# Designing a minibinder against a DUF4031 protein

The target is a DUF4031 domain-containing protein from Micrococcales.

Target sequence: MTVLLDPPLWPRHGRVWGHLVSDSTLDELHALADRAGIPRRAFDLDHYDVPAERYDDLVALGAQLVDSRELVRRLRASGLRVTARDRRAGRRAGPGTGPGTTNGGRLP

Starting binder sequence: DFSDEVDYLLDMLFEYYPELSDAEVGDLTLAIERIFVDDGAARVSPAARRAVRSLLRRFFSEVIRENARLGNAAGVRRARARYARYLRRLRQ

The predicted pose of the binder on its target:
């Protein structure tokens, strides 16, 4: 049971971000994020978005730095992985989708 | 072995370009998977291949530029190396 980080790479909002995941359970992931003071709003289905500035604290609390390929491999093996395809399918089935709704980006 | 890496790439691409329609996301996902995971690049139309190439060029150019602006030299090197691997596959 390990909480994992990949190297920060993704620029957003003037910072560089990486991903914090668990290879076991979301409860383990949330527990470490709570101890580190990472807000729940940073959680997105299977990971937290974390800025590079927080990495030393997270590693000190027991997160393991691995490359992105290893992170995804272990996240898939845990059964927690939510793919882009899964996210898209969930949005289609979401409560906000009604019969009369027109999505301009969906029209030919 | 691109399977795990491609899932991650698709997440980042579609998070970065939220204006893409569900149809565009579906089409790009299939093309990207055929090119990089299924070794089925020959089954992808020239137009779809061009669309994937253009999208990846735009995306990685921005990632590289922003990592450089933010002083993350390791991120620049990682993004360039990853992009180069994708370009090699697209040339086939």
């Amino acid at each position: 049971m390990t909480v994992l980080l990949d190297p920060p790479l993704w620029p957003r909002h003037g910072r560089v971000w990486g991903h914090l995941v668990s290879d076991s359970t979301l409860d383990e992931l949330h527990a470490l994020a709570d101890r580190a003071g990472i807000p729940r709003r940073a959680f997105d289905l299977d990971h937290y978005d974390v800025p590079a500035e927080r990495y030393d604290d997270l590693v000190a609390l027991g997160a393991q730095l691995v490359d992105s390929r290893e992170l995804v491999r272990r996240l898939r093996a845990s059964g927690l992985r939510v793919t882009a395809r899964d996210r898209r399918a969930g949005r289609r089935a979401g409560p906000g989708t009604g019969p009369g709704t027109t999505n301009g980006g969906r029209l030919p | 072995d691109f399977s795990d890496e491609v899932d991650y790439l698709l997440d980042m691409l579609f998070e970065y370009y939220p204006e893409l329609s569900d149809a565009e996301v579906g089409d790009l996902t299939l093309a990207i998977e055929r090119i990089f995971v299924d070794d089925g690049a020959a089954r992808v139309s020239p137009a779809a291949r061009r669309a994937v190439r253009s999208l990846l060029r735009r995306f990685f150019s921005e990632v590289i530029r922003e990592n450089a602006r933010l002083g993350n030299a390791a991120g620049v090197r990682r993004a360039r190396a990853r992009y180069a691997r994708y370009l090699r596959r697209l040339r086939q």

All structures and changes in binding described here are computed predictions, not laboratory measurements.

## Mutant 1

Changing N to F at binder position 72 causes a large predicted loss of affinity. This loop asparagine hydrogen-bonds to the backbone of target P8, which a phenylalanine side chain cannot do. That may be the cause, but the mutant cannot be placed reliably on the target.

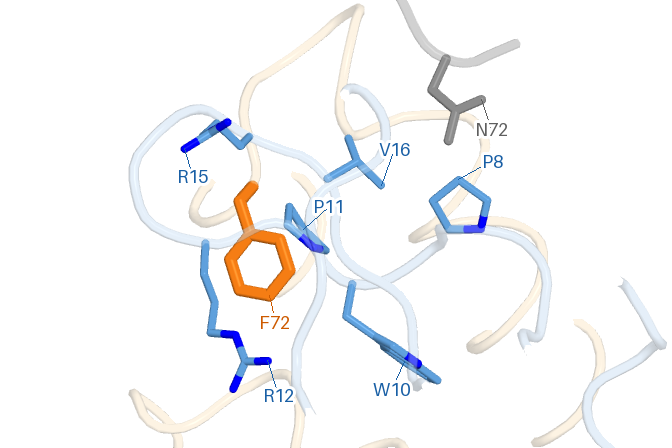
N to F at position 72, overlaid on the incumbent's pose near target P8, with the old side chain gray, the new one orange and target residues blue. Dashes in these pictures mark polar contacts in a single prediction; the text goes by what most predictions agree on, which may be fewer bonds.

## Mutant 2

With L to P at position 70, the modelled interaction gets weaker. Binder L70, in helix 3, rests against target G14, R15 and V16. Proline probably distorts the helix and gives up some of that packing, although the mutant's pose is uncertain.

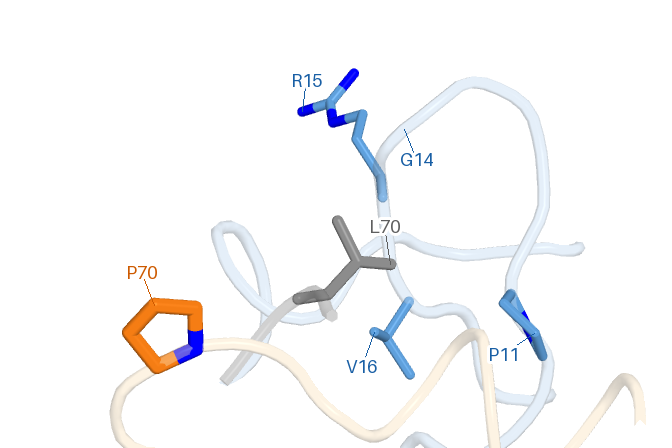
L to P at position 70, overlaid on the incumbent's pose beside target G14, R15 and V16.

## Mutant 3

Substituting D to W at position 22 leaves predicted affinity essentially unchanged. The helix 2 aspartate only grazes target R88 and R92, whereas tryptophan lies against R88 and hydrogen-bonds to its backbone. Extra contacts need not bring a benefit, and the starting design remains the incumbent.

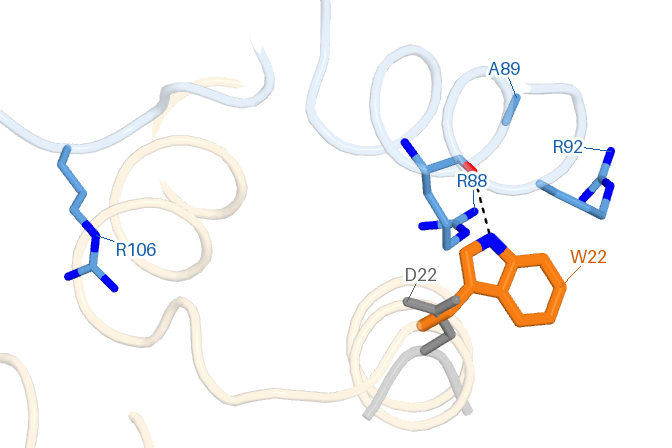
D to W at position 22, near target R88 and R92.

## Mutant 4

Changing R to M at position 82 gives a predicted gain. Both side chains reach from helix 4 to brush target L9 and W10, so the contacts offer little explanation. An uncharged residue may simply suit these hydrophobic neighbours better. This mutant becomes the incumbent.

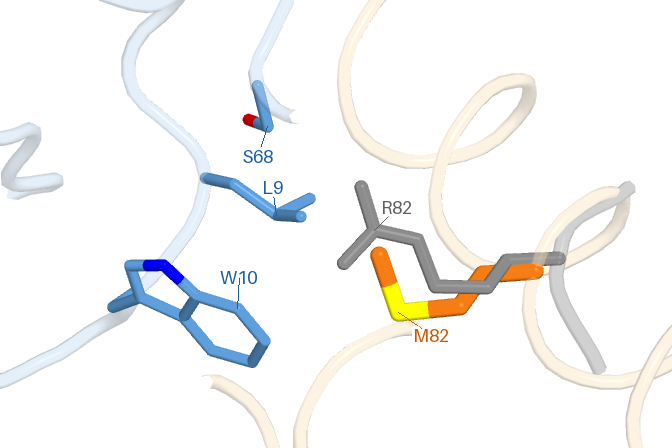
R to M at position 82, near target L9, W10 and S68.

## Mutant 5

This mutant combines F to M at position 2, D to F at position 4, D to N at position 27 and V to A at position 63. Predicted affinity falls sharply. In helix 1, binder F4 still meets target V72 and R76 but cannot keep the salt bridge to R76. In helix 3, alanine loses most of valine's packing against target W10 and P11. Either loss could matter, while positions 2 and 27 have no lasting target contact.

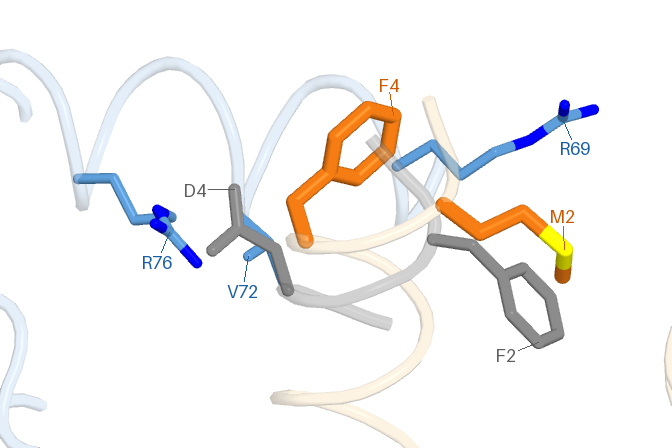
D to F at position 4 and F to M at position 2, with target R69, V72 and R76.

## Mutant 6

With M to R at position 12, the design is predicted to bind more tightly. Like methionine, this helix 1 arginine lies against target W10 and H19. Its flat, charged tip may interact better with their rings, although the partners are unchanged. The substitution is carried forward alongside M82.

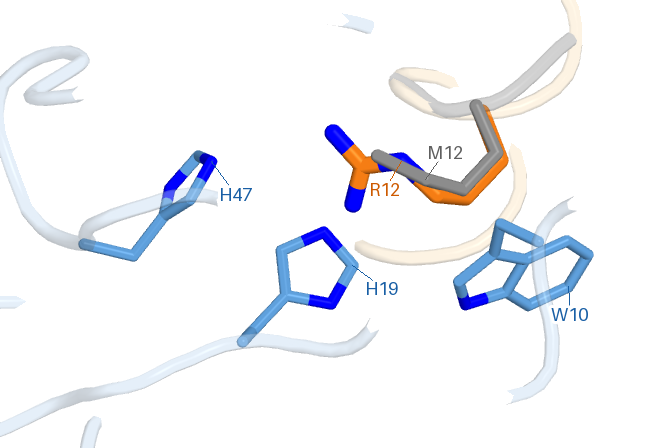
M to R at position 12, beside target W10, H19 and H47.

## Mutant 7

The modelled interaction holds steady after F to L at position 2. Neither residue at this early helix 1 site engages the target consistently, and the contacts that shift elsewhere have no evident net effect. The incumbent keeps F2.

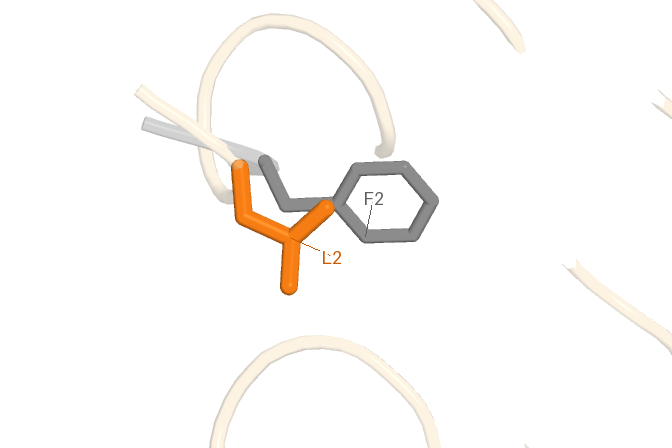
F to L at position 2, with no target residue near enough to draw.

## Mutant 8

Together, R to M at position 12, D to R at position 27, M to R at position 82 and Y to F at position 86 produce a large predicted loss. Binder M12 still touches target W10 and H19, but R82 only skims W10, against which the incumbent's M82 packs. Positions 27 and 86 make no persistent target contact. Undoing both earlier gains is the likely cause, though the effects cannot be separated.

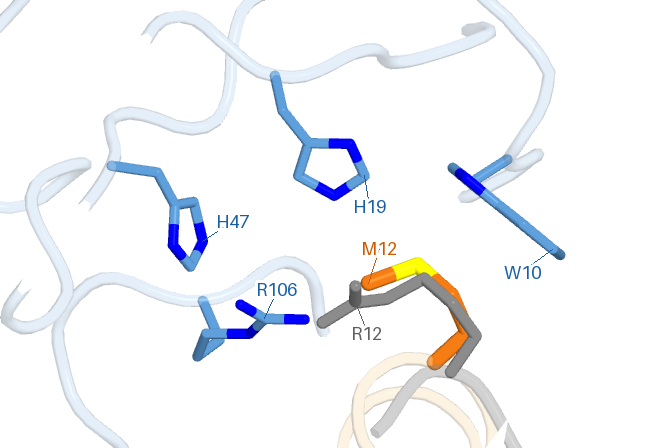
R to M at position 12, beside target W10, H19 and H47.

## Mutant 9

The substitutions are D to W at position 7, E to Y at position 15, V to K at position 25 and A to M at position 79. The modelled interaction gets much weaker. In helix 1, binder W7 contacts target R76 and T83 but forfeits aspartate's salt bridge to R81. Binder Y15 gains packing with target R12 and R106, and binder M79 with target L9 and W10, while position 25 loses its faint contact with target R88. The added bulk may be a poor exchange for charge pairing.

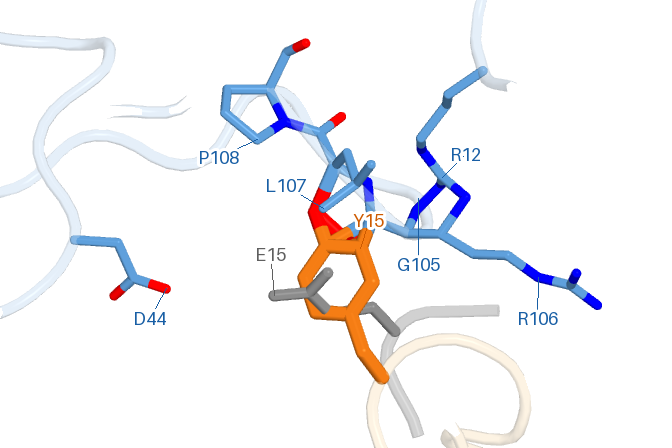
E to Y at position 15, near target R12, D44 and R106.

## Mutant 10

Predicted affinity falls steeply with L to R at position 70. Arginine keeps leucine's contacts with target G14, R15 and V16 and adds a hydrogen bond to the G14 backbone, so the contacts do not account for the drop. Placing a positive charge beside target R15 is one possible cost.

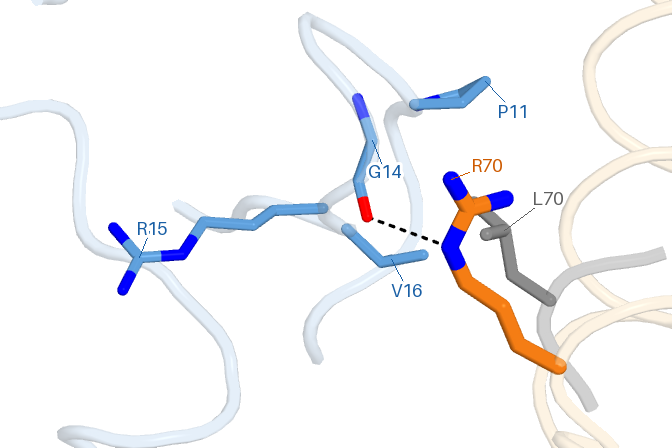
L to R at position 70, beside target G14, R15 and V16.

## Mutant 11

This mutant carries E to D at position 5, D to N at position 27, F to L at position 59 and V to L at position 63. Predicted affinity rises, and all four substitutions enter the incumbent.

In helix 1, the shorter D5 keeps the salt bridge to target R69 and now also packs against it. In helix 3, L59 retains contact with target W10, while L63 reaches target L9 as well as W10 and P11, plausibly covering this hydrophobic patch better. Binder Y16 also gains contact with target W10 and a hydrogen bond to the P11 backbone. Position 27 still has no stable target contact. This comparison alone cannot assign the credit.

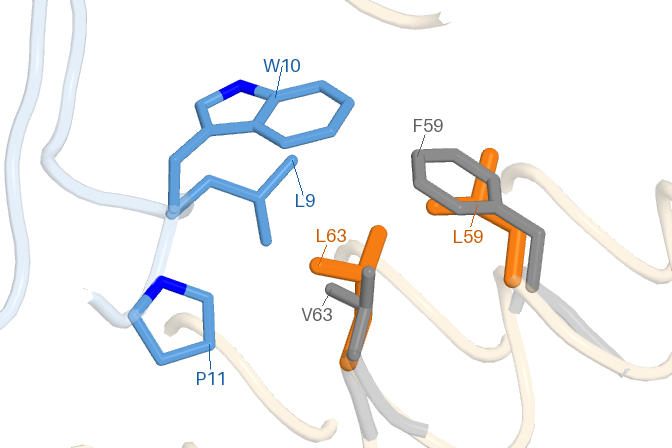
V to L at position 63 and F to L at position 59, with target L9, W10 and P11.

## Mutant 12

Combining F to Y at position 14, N to T at position 67, R to K at position 78 and R to E at position 85 brings a large predicted loss. In the incumbent, N67 hydrogen-bonds to the backbone of target L9, R78 rests on target P7, F14 grazes target A84 and R85 sits near target R69. Threonine may be too short to keep the hydrogen bond, but without a dependable pose this is conjecture.

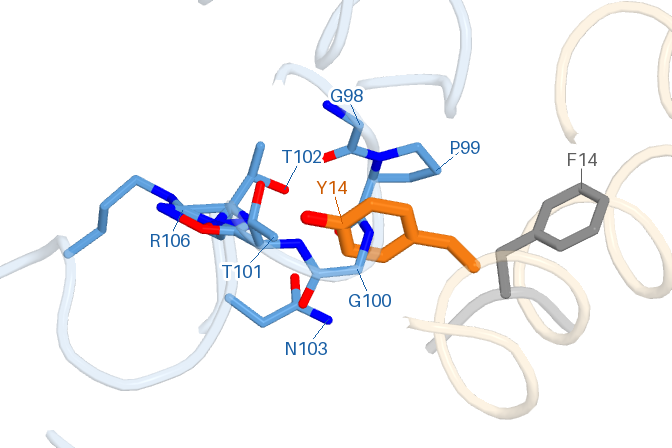
F to Y at position 14, overlaid on the incumbent's pose near target G98 through N103 and R106.

## Mutant 13

Reverting L to V at position 63 makes the modelled interaction far weaker. Both residues touch target L9, W10 and P11 here, so the difference may lie in how fully the longer leucine fills the space, or in its greater preference for helices. This single reversion shows that L63 matters in the incumbent.

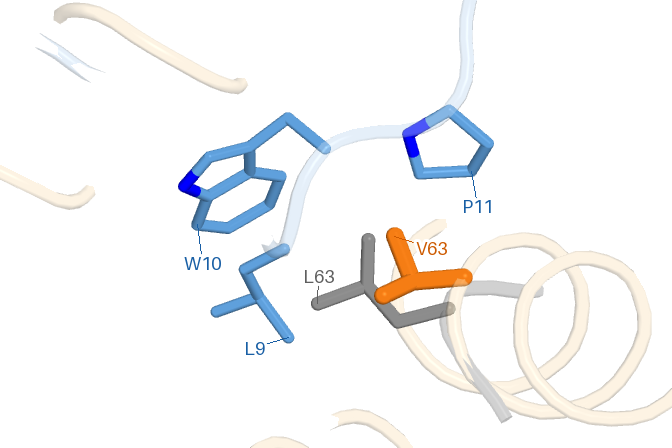
L to V at position 63, beside target L9, W10 and P11.

## Mutant 14

With D to Q at position 4, E to Y at position 15, Y to F at position 16 and L to I at position 70, the design is predicted to bind far more weakly. No trustworthy pose emerges. Glutamine lacks the charge that pairs binder D4 with target R73 and R76, and phenylalanine lacks the hydroxyl that links binder Y16 to target P11. Isoleucine may also fit differently against target G14 through V16. Any relief from removing binder E15's charge near target D44 and D49 appears outweighed.

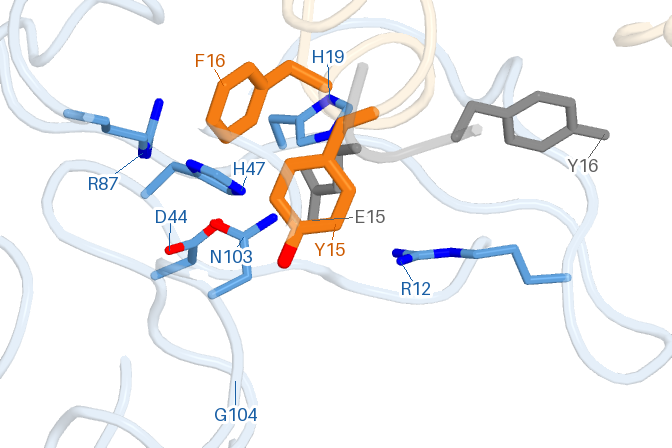
E to Y at position 15 and Y to F at position 16, overlaid on the incumbent's pose near target R12, H19 and D44.

## Mutant 15

A large predicted loss follows L to D at position 70. Aspartate could in principle pair with target R15, but the binding geometry becomes uncertain. Since proline and arginine also fare worse, the site probably favors leucine's nonpolar bulk on an intact helix.

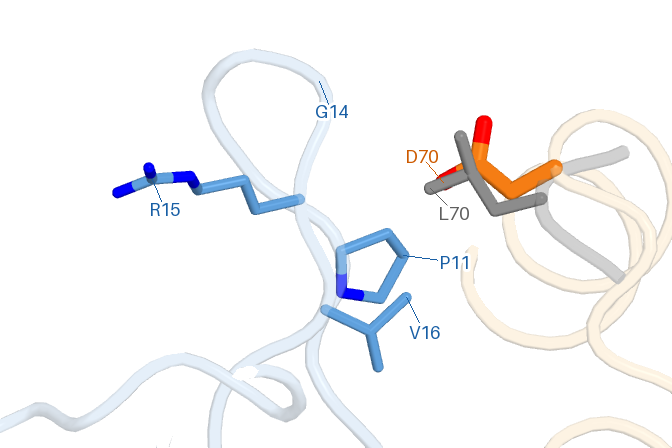
L to D at position 70, with target G14, R15 and V16.

## Mutant 16

Predicted affinity falls with R to D at position 85. The substitution removes a positive charge in helix 4 from the vicinity of target R69, yet aspartate forms no salt bridge in return. Binder R78 also loses its contact with target P7, which may contribute.

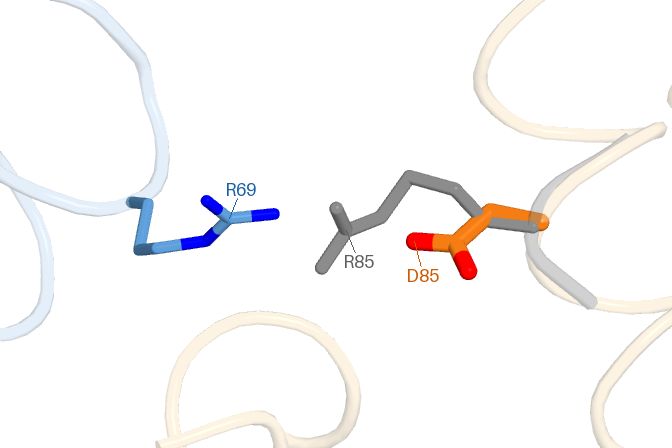
R to D at position 85, with target R69.

## Mutant 17

Changing Y to N at position 16 greatly weakens the modelled interaction. The helix 1 tyrosine covers target W10 and P11 and hydrogen-bonds to the P11 backbone. Asparagine scarcely reaches W10, suggesting that polarity cannot replace the ring's length and surface.

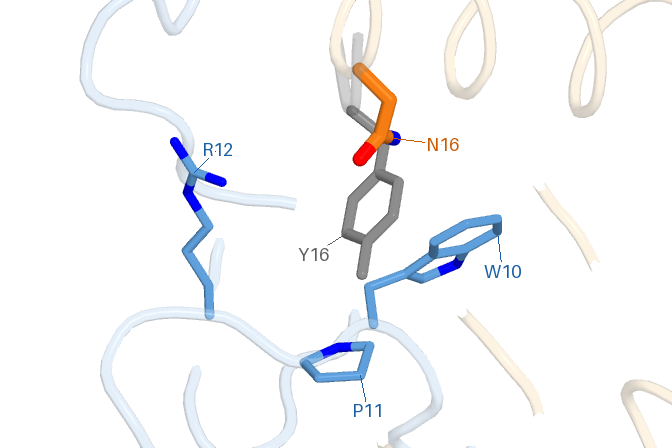
Y to N at position 16, near target W10, P11 and R12.

## Mutant 18

After D to Y at position 5, the design is predicted to bind much more weakly. Tyrosine still lies against target R69, but the salt bridge is gone. Both glutamate and aspartate form that bridge, so negative charge seems to be the useful property.

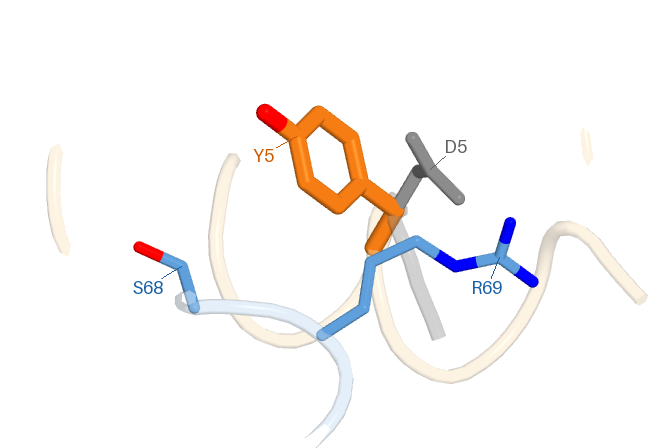
D to Y at position 5, beside target S68 and R69.

## What the target wants from a binder

The best design is mutant 11, which is predicted to bind far more tightly than the start. It differs by D5, R12, N27, L59, L63 and M82.

Final binder sequence: DFSDDVDYLLDRLFEYYPELSDAEVGNLTLAIERIFVDDGAARVSPAARRAVRSLLRRLFSELIRENARLGNAAGVRRARAMYARYLRRLRQ

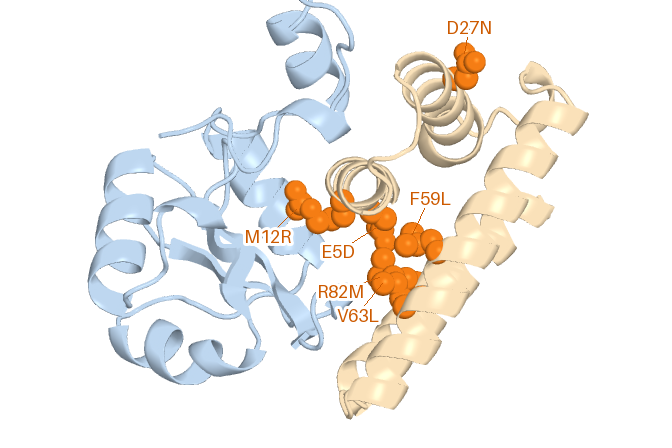
The final complex, with the target pale blue, the binder pale orange and side chains that differ from the start as orange spheres.

The predictions favor acidic residues along binder helix 1, where D4, D5, D7 and D11 meet target R69, R73, R76 and R81. The evidence is most direct at position 5.

They also favor close coverage of target L9, W10 and P11, with leucine at binder position 63, tyrosine at 16, arginine at 12 and methionine nearby at 82. Binder Y8 and L59 contact target W10 too, though neither is tested alone. Beside this patch, leucine is preferred at position 70, and binder N67 and N72 supply hydrogen bonds to the target backbone.

The predictions disfavor replacing salt-bridging acids with aromatics, shortening residues 16 or 63, putting charge or proline at 70, and placing phenylalanine at 72 or aspartate at 85. Neither adding a contact nor removing an apparent repulsion guarantees a predicted gain.